Engineer: The surface this antibody Fv covers is largely helical, with glutamates and basic residues set among leucines. It belongs to a helix-turn-helix domain-containing protein from Pseudomonadaceae.

Target: METTKSDSDLCREALEKVLELCKGSQSELARRIGGTVKQPHVWKWLRAGRVPVERVHAVSRAVDGAVLPHELRPDLPELFPAPDVVSAAAGKLVASGGSAVAKAA

Starting design: VH: EVQLVQSGAEVKKPGASVKVSCKASGYNSDFFRIHWVRQAPGQGLEWIGGINPFWDETKYRRKFQGRVTMTADTSTSTVYMELSSLRSEDTAVYYCTRLVYIGRDWYFAYWGQGTLVTVSS VL: DVQVTQSPSSLSASVGDRVTITCRSSQSLYSGNRNYGLSWYLHKPGKAPQLLIYGVSNRASGVPDRFSGSGSGTDFTLTISSLQPEDFATYYCLQMTVSSGTFGQGTKVEIK

Folding the sequences together gives this model.
Amino acid sequence: METTKSDSDLCREALEKVLELCKGSQSELARRIGGTVKQPHVWKWLRAGRVPVERVHAVSRAVDGAVLPHELRPDLPELFPAPDVVSAAAGKLVASGGSAVAKAA
Amino acid sequence: EVQLVQSGAEVKKPGASVKVSCKASGYNSDFFRIHWVRQAPGQGLEWIGGINPFWDETKYRRKFQGRVTMTADTSTSTVYMELSSLRSEDTAVYYCTRLVYIGRDWYFAYWGQGTLVTVSS
Amino acid sequence: DVQVTQSPSSLSASVGDRVTITCRSSQSLYSGNRNYGLSWYLHKPGKAPQLLIYGVSNRASGVPDRFSGSGSGTDFTLTISSLQPEDFATYYCLQMTVSSGTFGQGTKVEIK
């Protein structure tokens, strides 16, 4: 039986997934995002329990789409709508076939 | 690279408590989640629960709710599992293990060496 | 609560045999808003469990290619294409999220 989760719990989990994809390193995530983003910015996102709106797409790109914008901010579906099932099927969600996009040791 | 080192074996009487430590070393992760798994003699592996030290978040298997407490000391990269009201059925090897997320899946990549807890009168 | 059932509970086999172990879960990998991971572990007495397969079908580092995983939905299979002497052990599947997990009851693979 599954456990119901709040939007804030889902935001935390998404950020945890991103960090695990960066080998648990806040500095590595900041490096992948680039620009003005540094480790203390990532630490603030962790304290807030969510990725700020203006960083959502950059974070998703930093992990090659293994965590999608609507997964990072499920509390903001109007800004980050889930992909259409037809569009997602054409692009194939990462879950199927051993997650070909996110294959990392 | 990653090592999880557990505290030594314990012998306890029924009704007592035991606290097992798991120290993470040899990695540069800023963030980790540790779970605990046990195996009683002649039995399979049994998940007990897990802790995320950053969020101060714990989750326990319902069977252990009320008897298990997991805590962490992030300054020493150490997590603890305390199991109270021990019974003979709690005799087992207790493992800590680190959760990883890759390929949209969660799995236990790193394991401690195990801690034998014996509960006998 | 996710329930996970392995089959068989034990089997006897010879070196060189093809071995198949199945794992059935009460919930699929993508039930509700949860991503459930599916992985396989090898466990020998006196040693910590060892990851074999993650993400249904991906071999962990150092795992020989005689081990393969497959499946979808609620039904998953571990196959050892040609059993070797070091493969006699107990095998477990695990279905979990970041916060919780359920092991199958194990499959003991014994020498015939």

Numbering is sequential along each chain. Binder residues are marked VH or VL, and unmarked ones are the target's. How are candidates judged?

Analyst: Structures and outcomes alike are computed, not measured, with each effect coming from a comparison of predicted interfaces. The starting design is the current lead until a candidate beats it.

Engineer: The first candidate is VH F31R/F54Y. VH F31 rests against E16, and VH F54 against L46. Does it compromise predicted binding?

Analyst: Yes, severely. No reliable pose emerges, so there are no new contacts to read. Arginine may be a poor substitute for a hydrophobic ring even beside a glutamate, but the two mutations aren't separated.

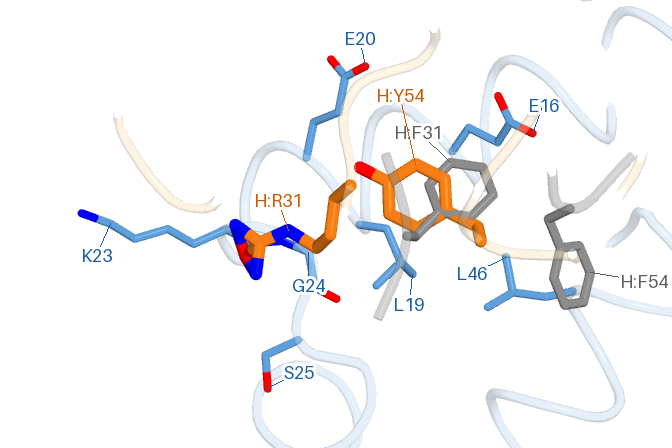
VH F31R/F54Y near target E16, L19, G24 and L46, with old side chains gray, new ones orange and target residues blue. Here and below, any dashes link polar atoms that lie close in one sampled model; some don't hold up in repeat predictions, and the text doesn't count them.

Engineer: What's the predicted outcome of VH V100P/VL Y54W? VH V100 grazes E20, and VL Y54, in the framework, makes no consistent contact.

Analyst: A reduction. The proline still grazes E20 and the tryptophan finds no partner. The binder shifts, bringing VH S29 onto G24, but the contacts don't explain the loss. Proline may constrain CDR-H3 unfavorably.

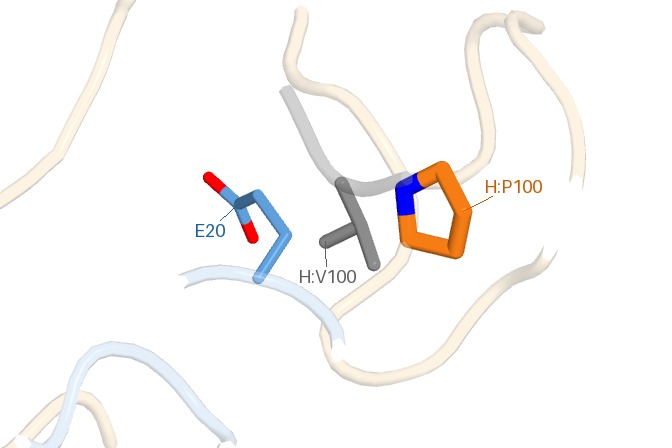
VH V100P beside target E20.

Engineer: VH Y101 lies against K17, E20 and L21, and VL N35 brushes K17. With VH Y101F/VL N35Y, is modelled binding tightened or loosened?

Analyst: Seemingly neither, so the current lead stays. Phenylalanine keeps the same partners, suggesting that the ring matters more than its hydroxyl. VL Y35 has no lasting contact, and in a shifted pose VL R34 pairs with E13.

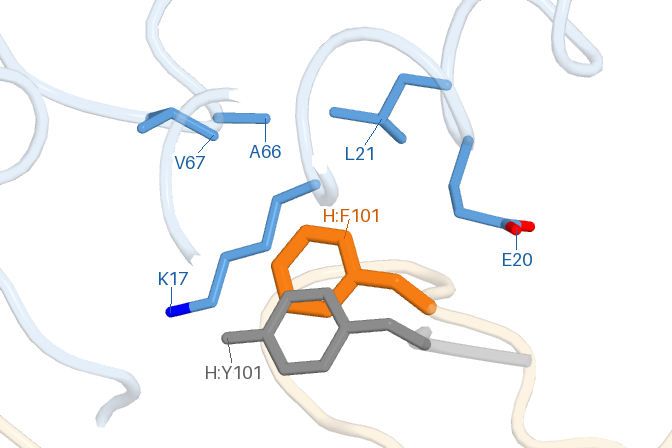
VH Y101F with target K17, E20 and L21.

Engineer: Explain what VH F54M/I102W does to predicted binding. VH F54 sits on L46, and VH I102 on A104.

Analyst: It leaves it about unchanged. Methionine still meets L46, plausibly as another hydrophobic side chain, while the new tryptophan only skims L21. The pose moves and VH W55 loses L46. Neither mutation is kept.

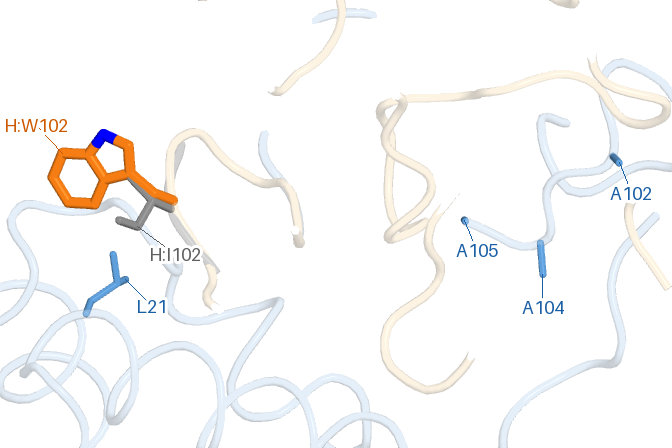
VH I102W near target L21 and A104.

Engineer: VH R33 forms a salt bridge with E16, while VH G103 has no regular partner. How would VH R33N/G103W change engagement?

Analyst: It is predicted to weaken it sharply, leaving no trustworthy pose. Neutral asparagine cannot replace the salt bridge, which is a likely cause, though tryptophan in place of a flexible glycine could also disturb CDR-H3.

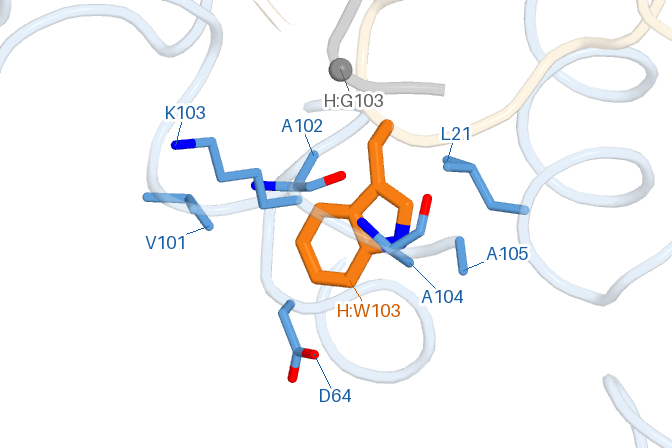
VH G103W, laid onto the earlier design's pose, near target L21, D64 and K103.

Engineer: Does VH F54Y/VL T97D compromise binding relative to the current lead? VH F54 touches L46, and VL T97, in CDR-L3, holds on to nothing on the target.

Analyst: No, it's a predicted improvement, and becomes the current lead. VL D97 forms a salt bridge with K5, and VH Y54 leans on W43. As the pose shifts, VL N33 and VL R34 also reach K5, while VH Y101 loses E20. Engaging that lysine probably helps, although neither mutation appears alone. Since VH Y54 is tolerated here, suspicion for the first candidate falls on VH F31R.

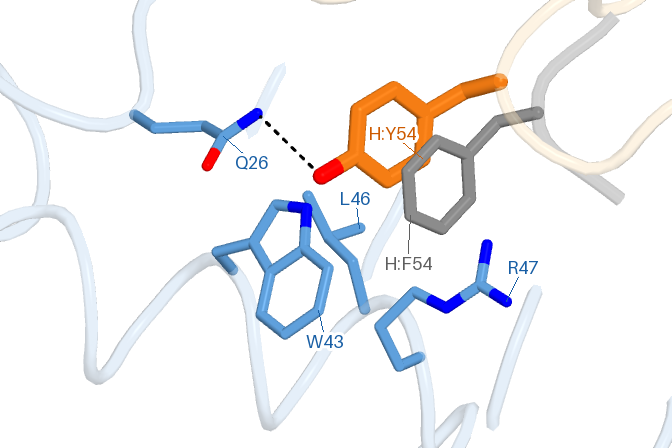
VH F54Y among target W43, L46 and R47.

Engineer: What's the binding outcome of VH V100Y/VL Y30Q? The old residues lightly touch E20 and K103, respectively.

Analyst: A large predicted reduction, with no dependable pose. Both candidates replacing VH V100 fare worse, so this compact residue may support the shape of CDR-H3, but each also carries a VL mutation.

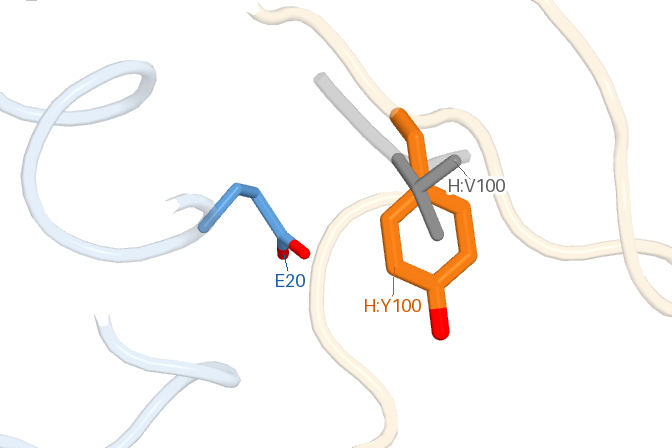
VH V100Y, laid onto the earlier design's pose, beside target E20.

Engineer: VH S29 just reaches K23 and G24, and VL L29 has no stable target contact. With VH S29A/VL L29T, is binding tightened or loosened?

Analyst: Loosened, by the look of the prediction. Neither new residue engages the target, VH F31 stops packing against G24, and VL N33 against K5. The serine hydroxyl or the leucine's bulk may help position its own loop.

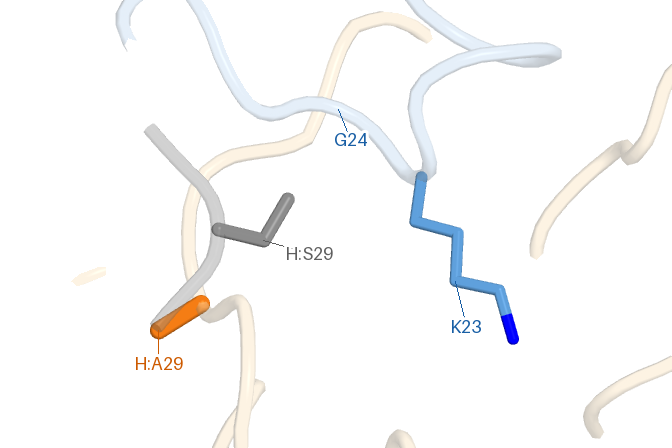
VH S29A near target K23 and G24.

Engineer: Explain what VH F31K/W106Y does. VH F31 now nestles among E16, L19, G24 and L46, with a backbone hydrogen bond to G24. VH W106 covers E16, K17 and E20.

Analyst: It greatly impairs predicted binding. The binder adopts a different pose, where neither new residue keeps a contact. The original rings probably supply a close nonpolar fit that a charged lysine and a smaller aromatic together cannot reproduce.

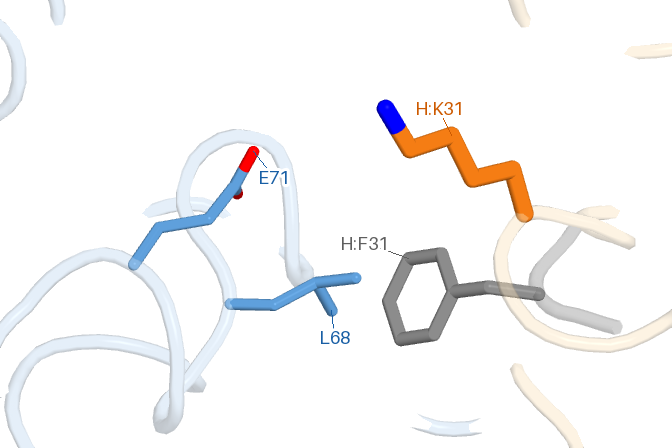
VH F31K, with the old binder laid onto the new pose, near target L68 and E71.

Engineer: How would VH I102S/VL G37S change engagement? In the current lead, neither position touches the target consistently.

Analyst: It strengthens predicted engagement, and both mutations carry forward. VH S102 brushes L21, VL S37 has no settled partner, and VH Y101 regains E20. A smaller neighbor may let that tyrosine seat better, but the direct contacts explain little.

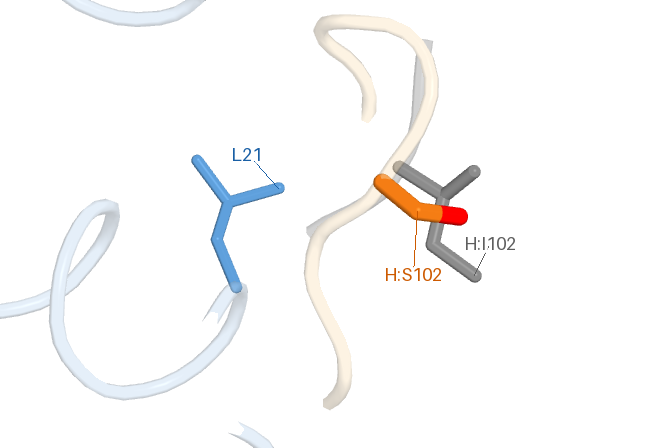
VH I102S beside target L21.

Engineer: VH F31 holds the same patch around L19, while VH R104 pairs with E71 and hydrogen-bonds to the A66 backbone. Does VH F31I/R104D compromise predicted binding?

Analyst: Yes, heavily. In a shifted pose, isoleucine retains only packing against L19 and G24. The aspartate turns to S99 and A100, and VH D30 loses a hydrogen bond to Q26. Reversing the charge facing E71 and shrinking the hydrophobic side chain could both contribute.

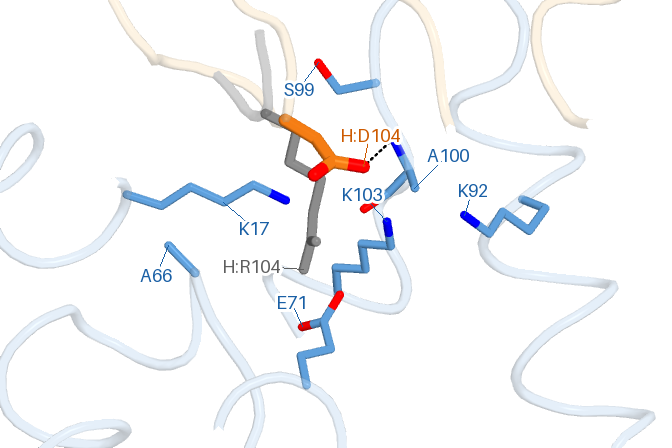
VH R104D with target A66, E71, S99 and A100.

Engineer: What's the outcome of VH Y54F/VL R34H? VH Y54 by now lacks a persistent contact. VL R34 lies against E2 and K5, close to the lysine's positive charge, and hydrogen-bonds to the T3 backbone.

Analyst: A predicted improvement, making this the current lead. The restored VH F54 packs against W43, L46 and R47, and its backbone hydrogen-bonds to R47. Histidine keeps the arginine's contacts and, being mostly neutral, probably eases repulsion from K5. Either mutation could account for the gain.

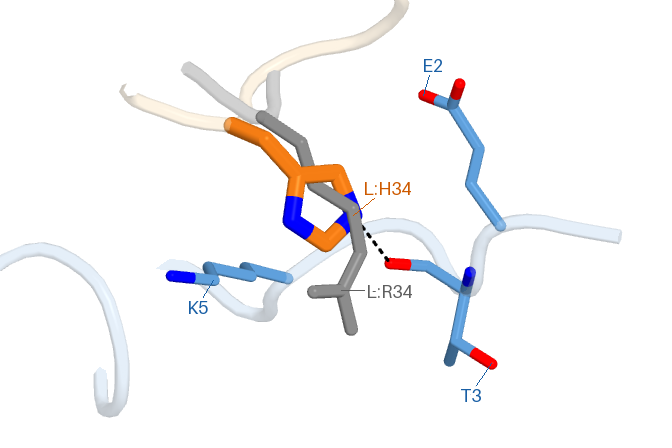
VL R34H with target E2, T3 and K5.

Engineer: With VH F31I/G103W, is binding tightened or loosened? VH F31 contacts E16, L19, L46 and the G24 backbone, and VH G103 remains unengaged.

Analyst: Loosened, as modelled. Isoleucine keeps L19 and L46 but loses E16 and G24, and tryptophan adds no contact. VH E57 also loses its salt bridge to R12. Isoleucine may fill this patch less fully than a ring, though the tryptophan could share the blame.

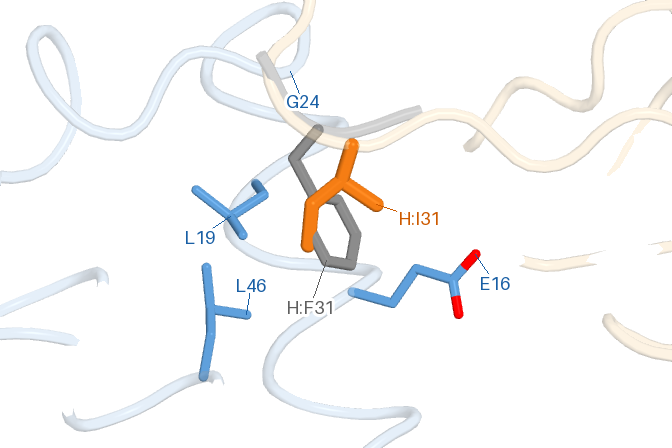
VH F31I among target E16, L19, G24 and L46.

Engineer: Explain what VL Y30V/H34K does. VL Y30 has no firm contact now, while VL H34 meets E2, K5 and the T3 backbone.

Analyst: It leaves predicted binding essentially unchanged, and isn't kept. Lysine retains T3 and K5 but loses E2, while VH W106 gains E20 and VL N35 loses K17. A positive charge is tolerated here, so any repulsion from K5 seems modest or dependent on side-chain shape.

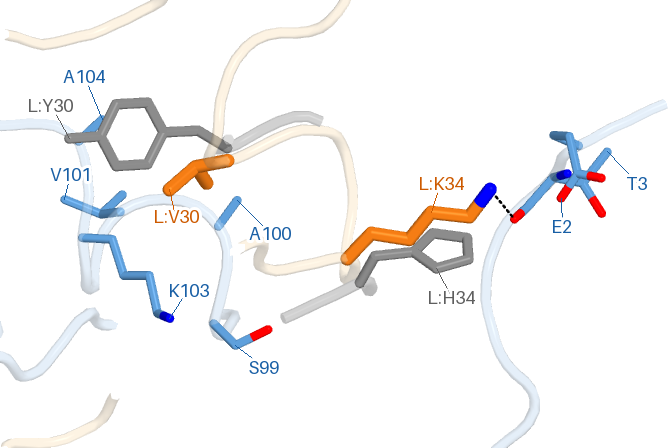
VL Y30V/H34K near target E2, T3 and K103.

Engineer: How would VH S102R/VL S37A change engagement? The serines make glancing contact with L21 and K103, respectively.

Analyst: Predicted engagement stays about the same, so the current lead stands. Arginine likewise only skims L21, alanine loses K103, and VL N33 gains L10. Neither serine appears uniquely suited to its position, and small size at VH position 102 looks unnecessary.

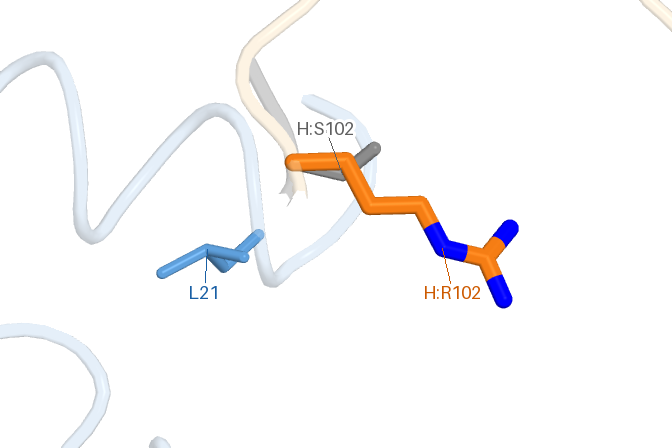
VH S102R beside target L21.

Engineer: Which design ranks highest overall?

Analyst: The one carrying VH I102S and VL R34H/G37S/T97D, with VH position 54 back at phenylalanine. It is predicted to bind far better than the start, with a confidently modelled interface.

Final design: VH: EVQLVQSGAEVKKPGASVKVSCKASGYNSDFFRIHWVRQAPGQGLEWIGGINPFWDETKYRRKFQGRVTMTADTSTSTVYMELSSLRSEDTAVYYCTRLVYSGRDWYFAYWGQGTLVTVSS VL: DVQVTQSPSSLSASVGDRVTITCRSSQSLYSGNHNYSLSWYLHKPGKAPQLLIYGVSNRASGVPDRFSGSGSGTDFTLTISSLQPEDFATYYCLQMDVSSGTFGQGTKVEIK

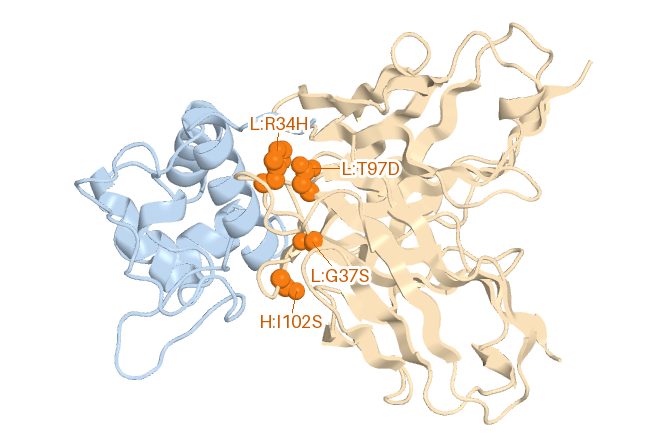
The whole final complex, with the target pale blue, the binder pale orange and side chains that differ from the start as orange spheres.

Engineer: What does this target want from a binder?

Analyst: The predictions favor aromatic packing surrounded by complementary charges. VH F31 covers E16, L19 and L46, while VH Y101 and VH W106 lie along the helix around K17. Positive VH R33, VH R98 and VH R104 meet E16, E20 and E71, respectively. Acidic VL D97, VH E57 and VH D105 answer K5, R12 and K103.

There is some latitude. VH position 54 suits a largely hydrophobic side chain near W43 and L46, and VH position 101 accepts phenylalanine or tyrosine. VL position 34 reaches the T3 backbone with histidine, lysine or arginine, and VH position 102 tolerates varied side chains.

Because the mutations come in pairs, individual blame remains an inference. Still, the predictions argue against replacing VH F31 or VH W106, removing the positive charge at VH R33 or VH R104, or putting proline or tyrosine in place of VH V100 or tryptophan in place of VH G103. Even residues with little target contact deserve care, since they may hold the loops in position.